# Designing a nanobody against a DUF6166 protein

How can a binder grip a surface that mixes charged and oily groups? This site on a DUF6166 domain-containing protein from Alphaproteobacteria spreads carboxylates, aromatic rings and small side chains across strands, helices and a loop. Covering nonpolar surface is generally favorable, but polar groups that lose their water need new partners.

Target sequence: MKNYRGDRTIDGVAVTVDGAPLPERTDLLEISRDGFEWSYEGHAPAQLAFAMLVDHFGNPTLAKSHYERFMRDVVANFGNEWEYTSADIDAALGAVAA

Starting nanobody (VHH): QVQLQESGGGLVQAGGSLRLSCAASGHTIILATIGWFRQAPGKEREFVGAIRVISGSTSYADSVKDRFTISRDNAKNTVYLEMNNLKPEDTAVYYCAADIGLSRYYYDPKYYDYWGQGTQVTVSS

This is the structural model for those sequences.
């Protein structure tokens, strides 16, 4: 239903949800002060994983439970111009969390 | 590193069916996009269809829509291409490919990192 996208630009990375900027949500959990990153395991990719799951679930507690695994299994593998959907997130968490 | 091996190709009469398999080894493909491409002699490689393995979401080229179906068996780390109502113009070498980076450009072969060696499908009239 929702469509998440990431792009690397000359001014840094851009992450959107349905075309709008994805909030970092450091207000809920500050994992990184350096914004979003991907394609490796680390604090900035973990912040991206958390932000995606907060937006997807609408539930910070659930996002806190899953973001580290989602970072390792999904975000760490993203290429430069990636796309991931709400359906992909649900399936990944079911396949991983189950 | 993922290794992909296609199988199930062969000679079939027009109107017939074949099912191709794309077996992966070395790494699970559950978190990847698997694309099917084909190349007829003297032509460029053509997108056939793709599956987001984790969700099962599929996309198809217009020329094969409603005749071809992509499915998966996660336990076997394998994706299938079921081809029905085959036509002579479907004759080609069929390749499967994996994109672990999940590019939005699932129809473009340059965004796929791993490729199988291909399997020949020949449809006689």
């Amino acid at each position: 239903m929702k469509n998440y996208r990431g792009d690397r630009t000359i001014d840094g990375v851009a992450v959107t949800v349905d075309g709008a900027p994805l909030p970092e949500r450091t207000d809920l959990l500050e994992i990184s002060r350096d914004g979003f990153e991907w394609s490796y395991e680390g604090h900035a990719p973990a912040q991206l994983a958390f932000a995606m799951l907060v937006d997807h679930f609408g539930n910070p507690t659930l996002a806190k439970s899953h973001y580290e695994r989602f970072m390792r299994d999904v975000v760490a593998n993203f290429g430069n111009e990636w796309e991931y959907t709400s359906a992909d997130i649900d399936a990944a968490l079911g396949a991983v969390a189950a | 590193q993922v290794q992909l091996q296609e199988s199930g190709g062969g000679l079939v009469q027009a109107g017939g069916s074949l099912r191709l398999s794309c077996a992966a080894s070395g790494h699970t493909i559950i978190l990847a996009t698997i694309g099917w491409f084909r190349q007829a002699p003297g032509k460029e490689r053509e997108f056939v269809g793709a599956i987001r393995v984790i969700s099962g979401s599929t996309s198809y080229a217009d020329s094969v829509k409603d005749r071809f179906t992509i499915s998966r068996d996660n336990a076997k780390n394998t994706v299938y291409l079921e081809m029905n109502n085959l036509k002579p113009e479907d004759t080609a070498v069929y390749y499967c490919a994996a994109d672990i980076g999940l590019s939005r450009y699932y129809y473009d072969p340059k965004y796929y990192d791993y490729w199988g060696q291909g399997t020949q499908v020949t449809v006689s009239s």

Numbering runs sequentially along each chain and follows no antibody scheme. All structures and outcomes here are computed predictions, untested by experiment. Each mutant is made from, and compared with, the current lead, initially the starting nanobody.

## 1. R52H

How does R52H, in CDR2, affect this binder compared with the current lead?

Prediction: It probably underperforms the lead. Histidine is shorter than arginine and mostly neutral, but neither design has a reliable placement on the target, so no contact explains the decline. R52 stays.

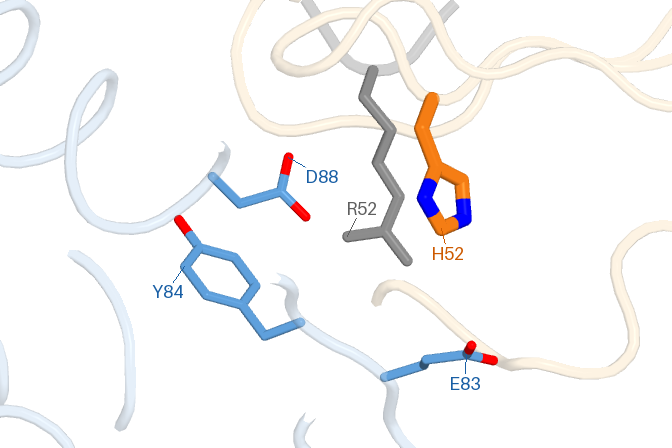
R52H near target E83, Y84 and D88, with the old side chain gray, the new one orange and target residues blue. Each close-up shows one of several predicted models, with close polar atoms joined by dashes; the text follows the consensus of the predictions, so the two can differ.

## 2. G101L

Does G101L, in CDR3, weaken the interaction with the target?

Prediction: Yes, the modelled interaction weakens, and G101 stays. Leucine adds bulk and restricts backbone angles, which may disfavor a useful loop shape, although both binding modes are uncertain.

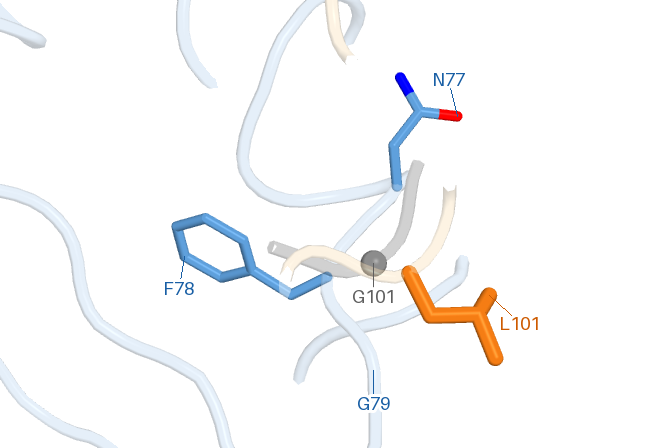
G101L beside target N77, F78 and G79.

## 3. L102Y

What happens to binding with L102Y, in CDR3?

Prediction: Computed binding is roughly unchanged. A phenol ring replaces a branched aliphatic group, and neither version docks convincingly. The tie says little about this position's preferences, and L102 stays.

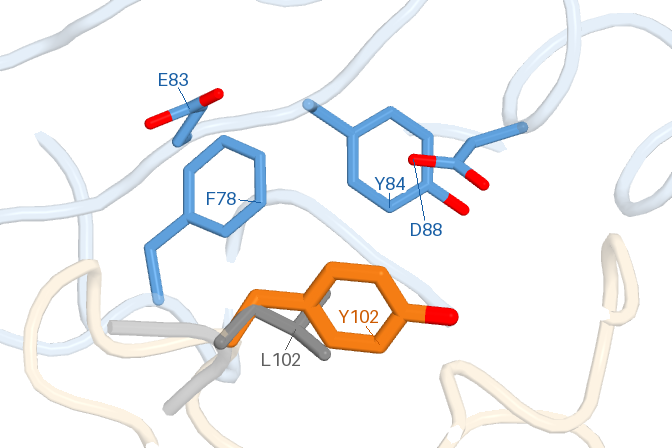
L102Y with target F78, E83, Y84 and D88.

## 4. R52I

If you try R52I, in CDR2, what outcome do you anticipate?

Prediction: A decline in expected binding, so the change is dropped. Isoleucine, like histidine, gives up arginine's reach and dependable positive charge. Either property could matter, but the models are too uncertain to identify a partner.

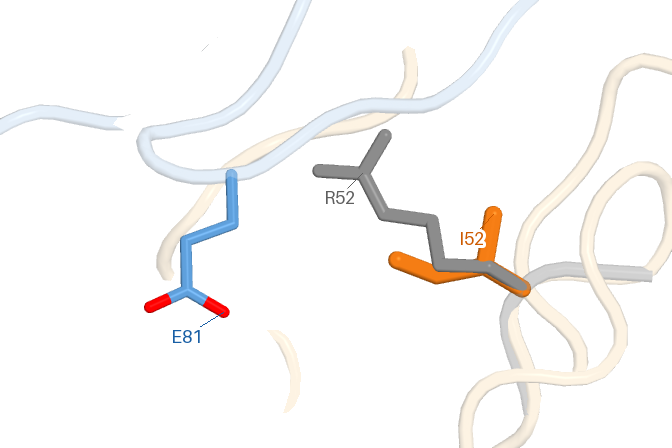
R52I near target E81, with the old binder laid onto the new pose.

## 5. Y111K

Does the CDR3 mutant Y111K gain or lose affinity relative to the current lead?

Prediction: It gains a great deal of predicted affinity and becomes the current lead. With tyrosine, the binder has no dependable pose. With lysine it has one, in which K111 forms a salt bridge with E81 on a target strand. A flexible, positive side chain complements that carboxylate, and the pairing plausibly helps orient CDR3.

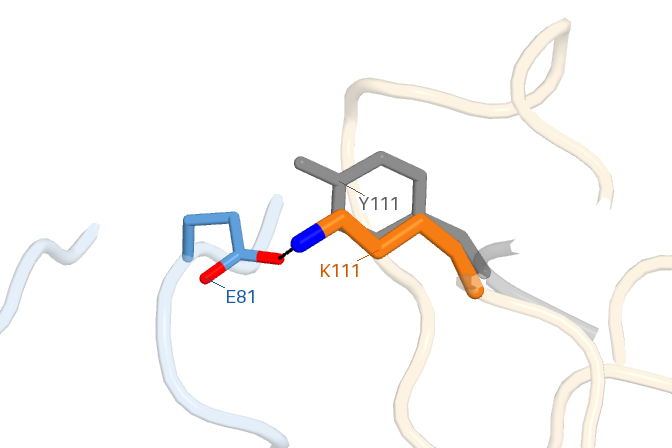
Y111K beside target E81.

## 6. R52H and I54W

How do R52H and I54W together, both in CDR2, affect the binder?

Prediction: The mutant probably falls far below the lead, and both changes are discarded. In the lead, R52 forms a salt bridge with target D88 and hydrogen-bonds to the backbone of target E83, while I54 rests against target helix residues D88, A91 and A92. The mutant loses its defined pose. Histidine may fail to span arginine's partners, or tryptophan may crowd the helix; their shares cannot be separated here.

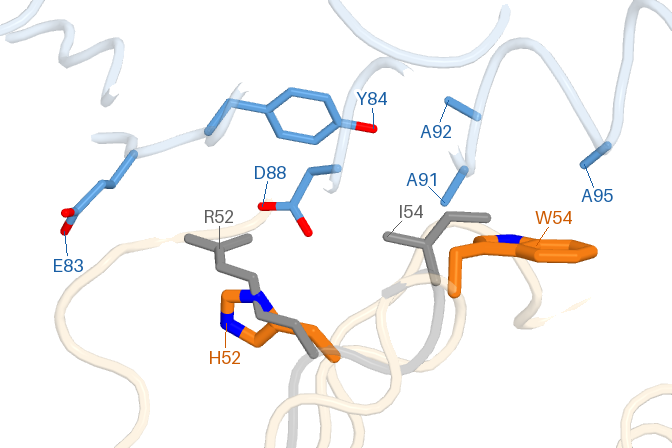
R52H and I54W with target E83, Y84, D88, A91, A92 and A95.

## 7. S55D

Does S55D, in CDR2, weaken the interaction?

Prediction: Yes, modelled binding weakens sharply. The lead's S55 lies against target D88 and hydrogen-bonds to it, whereas the mutant cannot be placed reliably. Aspartate likely puts a repelling negative charge where a hydroxyl donor suits the carboxylate. S55 stays.

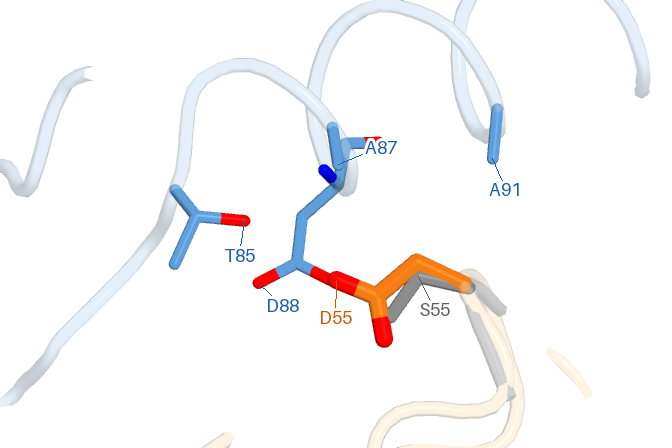
S55D laid onto the earlier design's pose, near target T85, A87, D88 and A91.

## 8. S55Y

What happens to binding if we choose S55Y instead?

Prediction: Computed binding gets much weaker, and serine stays. Its hydrogen bond to target D88 gives way to an uncertain binding mode. Tyrosine also has a hydroxyl, but carries it beyond a rigid ring, probably too far out for the existing fit against the helix.

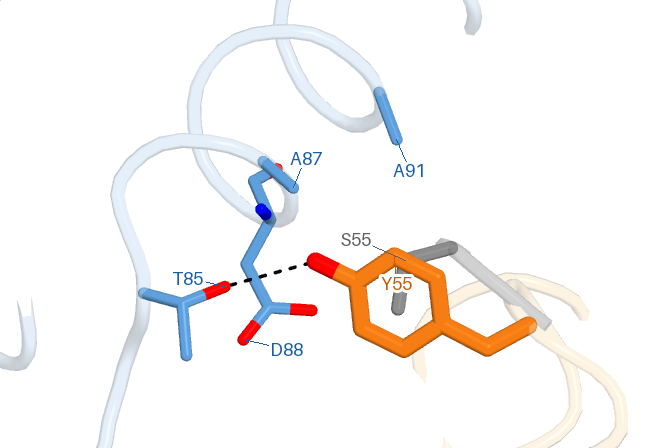
S55Y with target T85, A87, D88 and A91.

## 9. S103A

If you try S103A, in CDR3, what do you expect?

Prediction: A decline in modelled binding, so S103 stays. Serine only grazes target E81 and W82, yet the alanine mutant lacks a trustworthy pose. Such light contacts do not explain the loss, though the hydroxyl may support the loop's shape or polar surroundings.

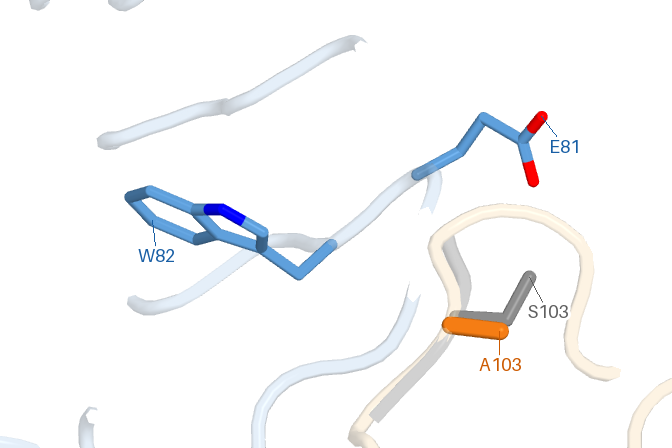
S103A near target E81 and W82.

## 10. I100P and R104Y

Does combining I100P and R104Y in CDR3 gain or lose affinity?

Prediction: It gains predicted affinity, and both changes enter the current lead. Binder position 100 brushes target N77 before and after. R104 lies against target R5, E81 and E83, with a salt bridge to D7 and a backbone hydrogen bond to E81, but its charge sits near the positive R5. Y104 loses the salt bridge and backbone bond, hydrogen-bonds to target D7, and covers R5, D7, E81, W82 and E83.

Tyrosine may relieve repulsion while spreading across the strands, and proline may stiffen the loop. Neither change is tested alone, so the credit belongs to the pair.

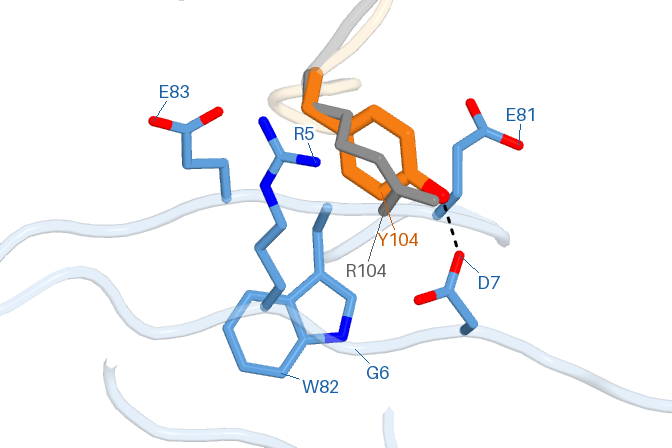
R104Y among target R5, G6, D7, E81, W82 and E83.

## 11. S55Y

How does S55Y, in CDR2, affect the binder now that CDR3 differs?

Prediction: It probably underperforms the current lead and is set aside. S55 touches and hydrogen-bonds to target D88; Y55 bonds to both that residue's side chain and its backbone, and meets target A91.

However, the binder shifts. Its H27 gains packing and a hydrogen bond with target N77, and its L31 reaches target A92. Meanwhile, R52 loses its bond to the target E83 backbone, and I54 leaves target D88 and A92. Accommodating the ring apparently costs more than the new contacts repay.

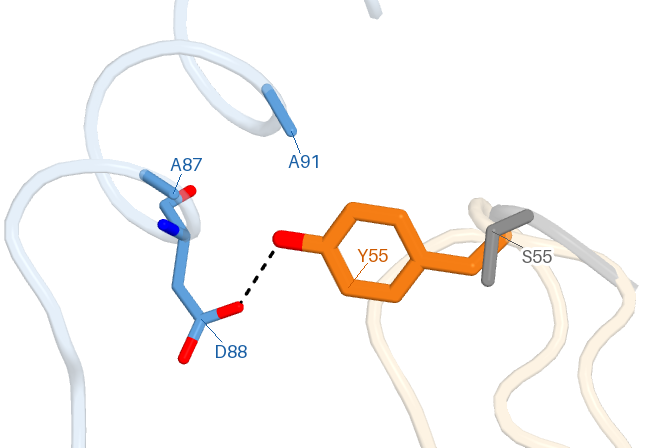
S55Y near target A87, D88 and A91, with the old binder laid onto the new pose.

## 12. I30D

Does I30D, in CDR1, weaken the interaction?

Prediction: Yes, the computed interaction weakens, and I30 stays. Isoleucine only skims target A95, and aspartate makes no lasting contact. That difference explains little, although extra negative charge may be unwelcome near an acidic surface.

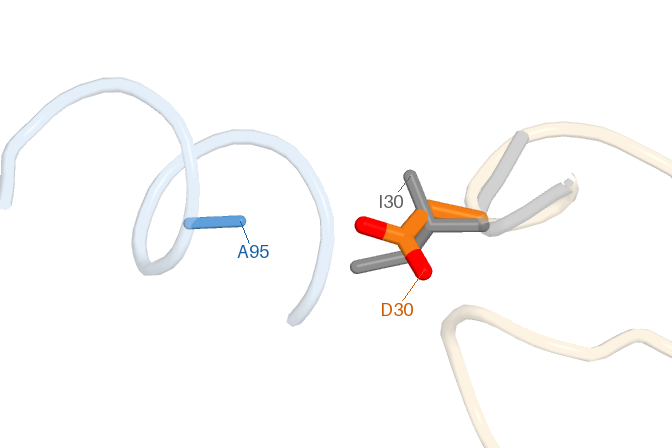
I30D near target A95.

## 13. L31N

What happens to binding with L31N, in CDR1?

Prediction: Modelled binding improves greatly, making this mutant the current lead. L31 presses against target D73, whereas N31 lightly touches target D73, V74 and Y84. These faint contacts do not account for so large a gain. One possibility is that leucine screens the carboxylate from water without compensation, a penalty that polar asparagine eases.

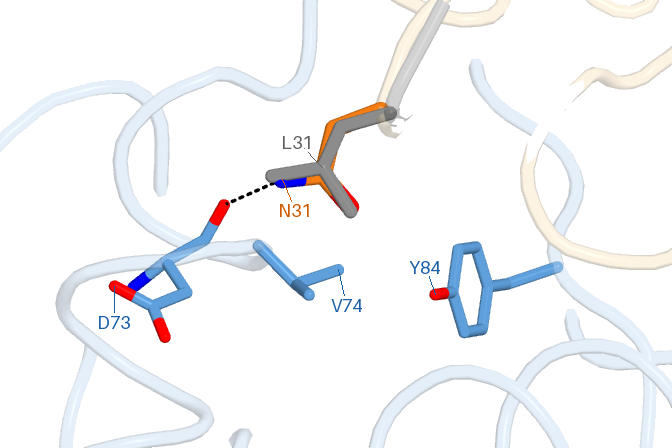
L31N with target D73, V74 and Y84.

## 14. S103K

If you try S103K, in CDR3, what outcome do you anticipate?

Prediction: A steep decline in expected binding. In the current lead, S103 hydrogen-bonds to target E81; with lysine, no convincing pose emerges. Opposite charges look attractive, but lysine may be too long here, and E81 already has a partner in binder K111. Together with S103A, this suggests a preference for a small, polar side chain. S103 stays.

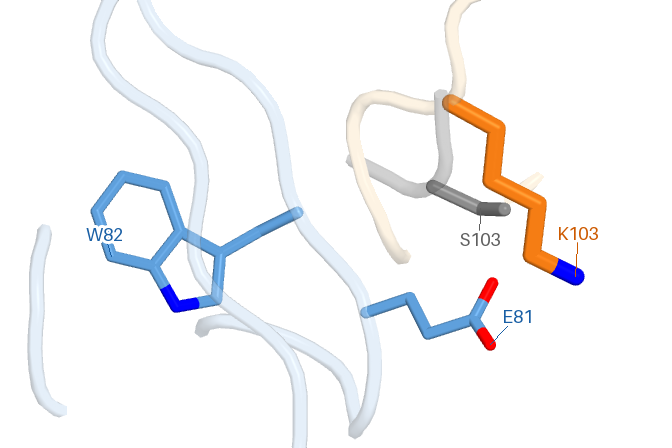
S103K beside target E81 and W82.

## 15. L102G

Does the CDR3 mutant L102G gain or lose affinity?

Prediction: It loses substantial predicted affinity, so L102 stays. Leucine nestles against target F78 and Y84 while its backbone hydrogen-bonds to that of target E83. The mutant has no settled placement. Glycine removes the hydrophobic side chain and may loosen the backbone pairing. The earlier tie with tyrosine is compatible with a need for bulk, though it involves uncertain poses.

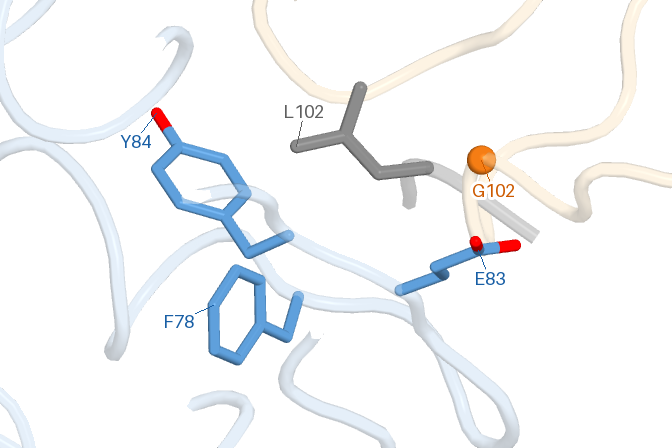
L102G with target F78, E83 and Y84.

## 16. I54L

How does I54L, in CDR2, affect the binder compared with the current lead?

Prediction: It probably underperforms by a wide margin, and I54 stays. Both isomers contact target D88, A91 and A92, so the contacts leave the result unexplained. Isoleucine's branching next to the backbone may fit the helix or support CDR2 better.

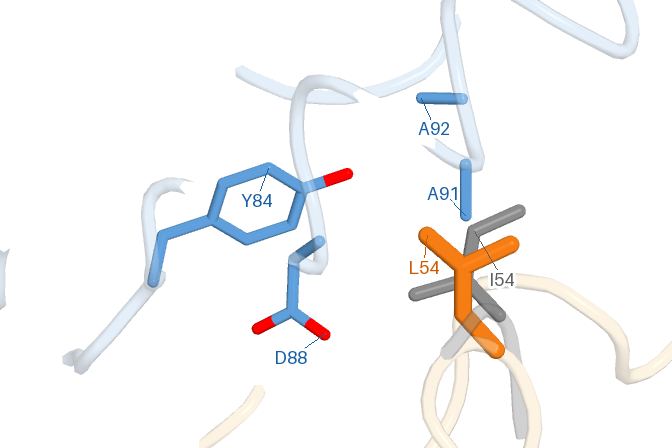
I54L with target Y84, D88, A91 and A92.

## What this target wants from a binder

The best design is mutant 13, carrying L31N, I100P, R104Y and Y111K. It has a confidently modelled interface and is predicted to bind far better than the starting nanobody.

Final sequence: QVQLQESGGGLVQAGGSLRLSCAASGHTIINATIGWFRQAPGKEREFVGAIRVISGSTSYADSVKDRFTISRDNAKNTVYLEMNNLKPEDTAVYYCAADPGLSYYYYDPKKYDYWGQGTQVTVSS

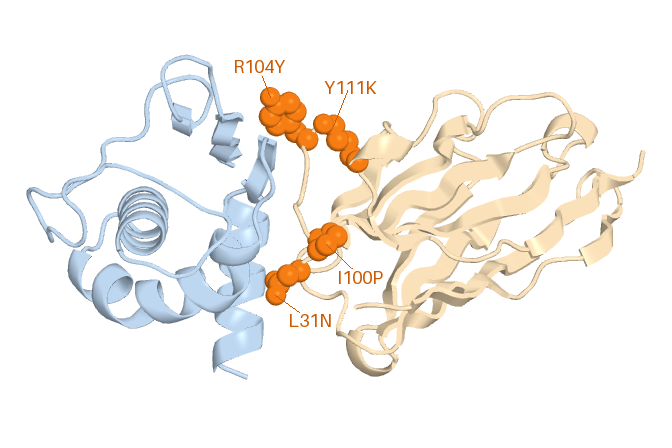
The final complex, with the target pale blue, the binder pale orange and side chains that differ from the start as orange spheres.

The predictions favor a CDR3 that combines backbone pairing with well-matched side chains. Binder G101 and L102 form backbone hydrogen bonds with target G79 and E83, respectively, and L102 supplies hydrophobic bulk against target F78 and Y84. Target E81 is met by the binder's positive K111, small polar S103 and aromatic Y105. Binder Y104, favored together with P100, covers the strands and hydrogen-bonds to target D7.

In CDR2, the models favor long, positive R52 to link target D88 with the E83 backbone, isoleucine at 54 against target A91 and A92, and a small hydroxyl donor at 55 for target D88. In CDR1, they prefer isoleucine to aspartate at 30 and asparagine to leucine at 31.

The predictions argue against acidic or bulky residues at binder position 55, leucine at 54 or 101, glycine at 102, and either trimming or lengthening S103. They also caution against judging a change by its local contacts, which can come at the expense of the fit elsewhere.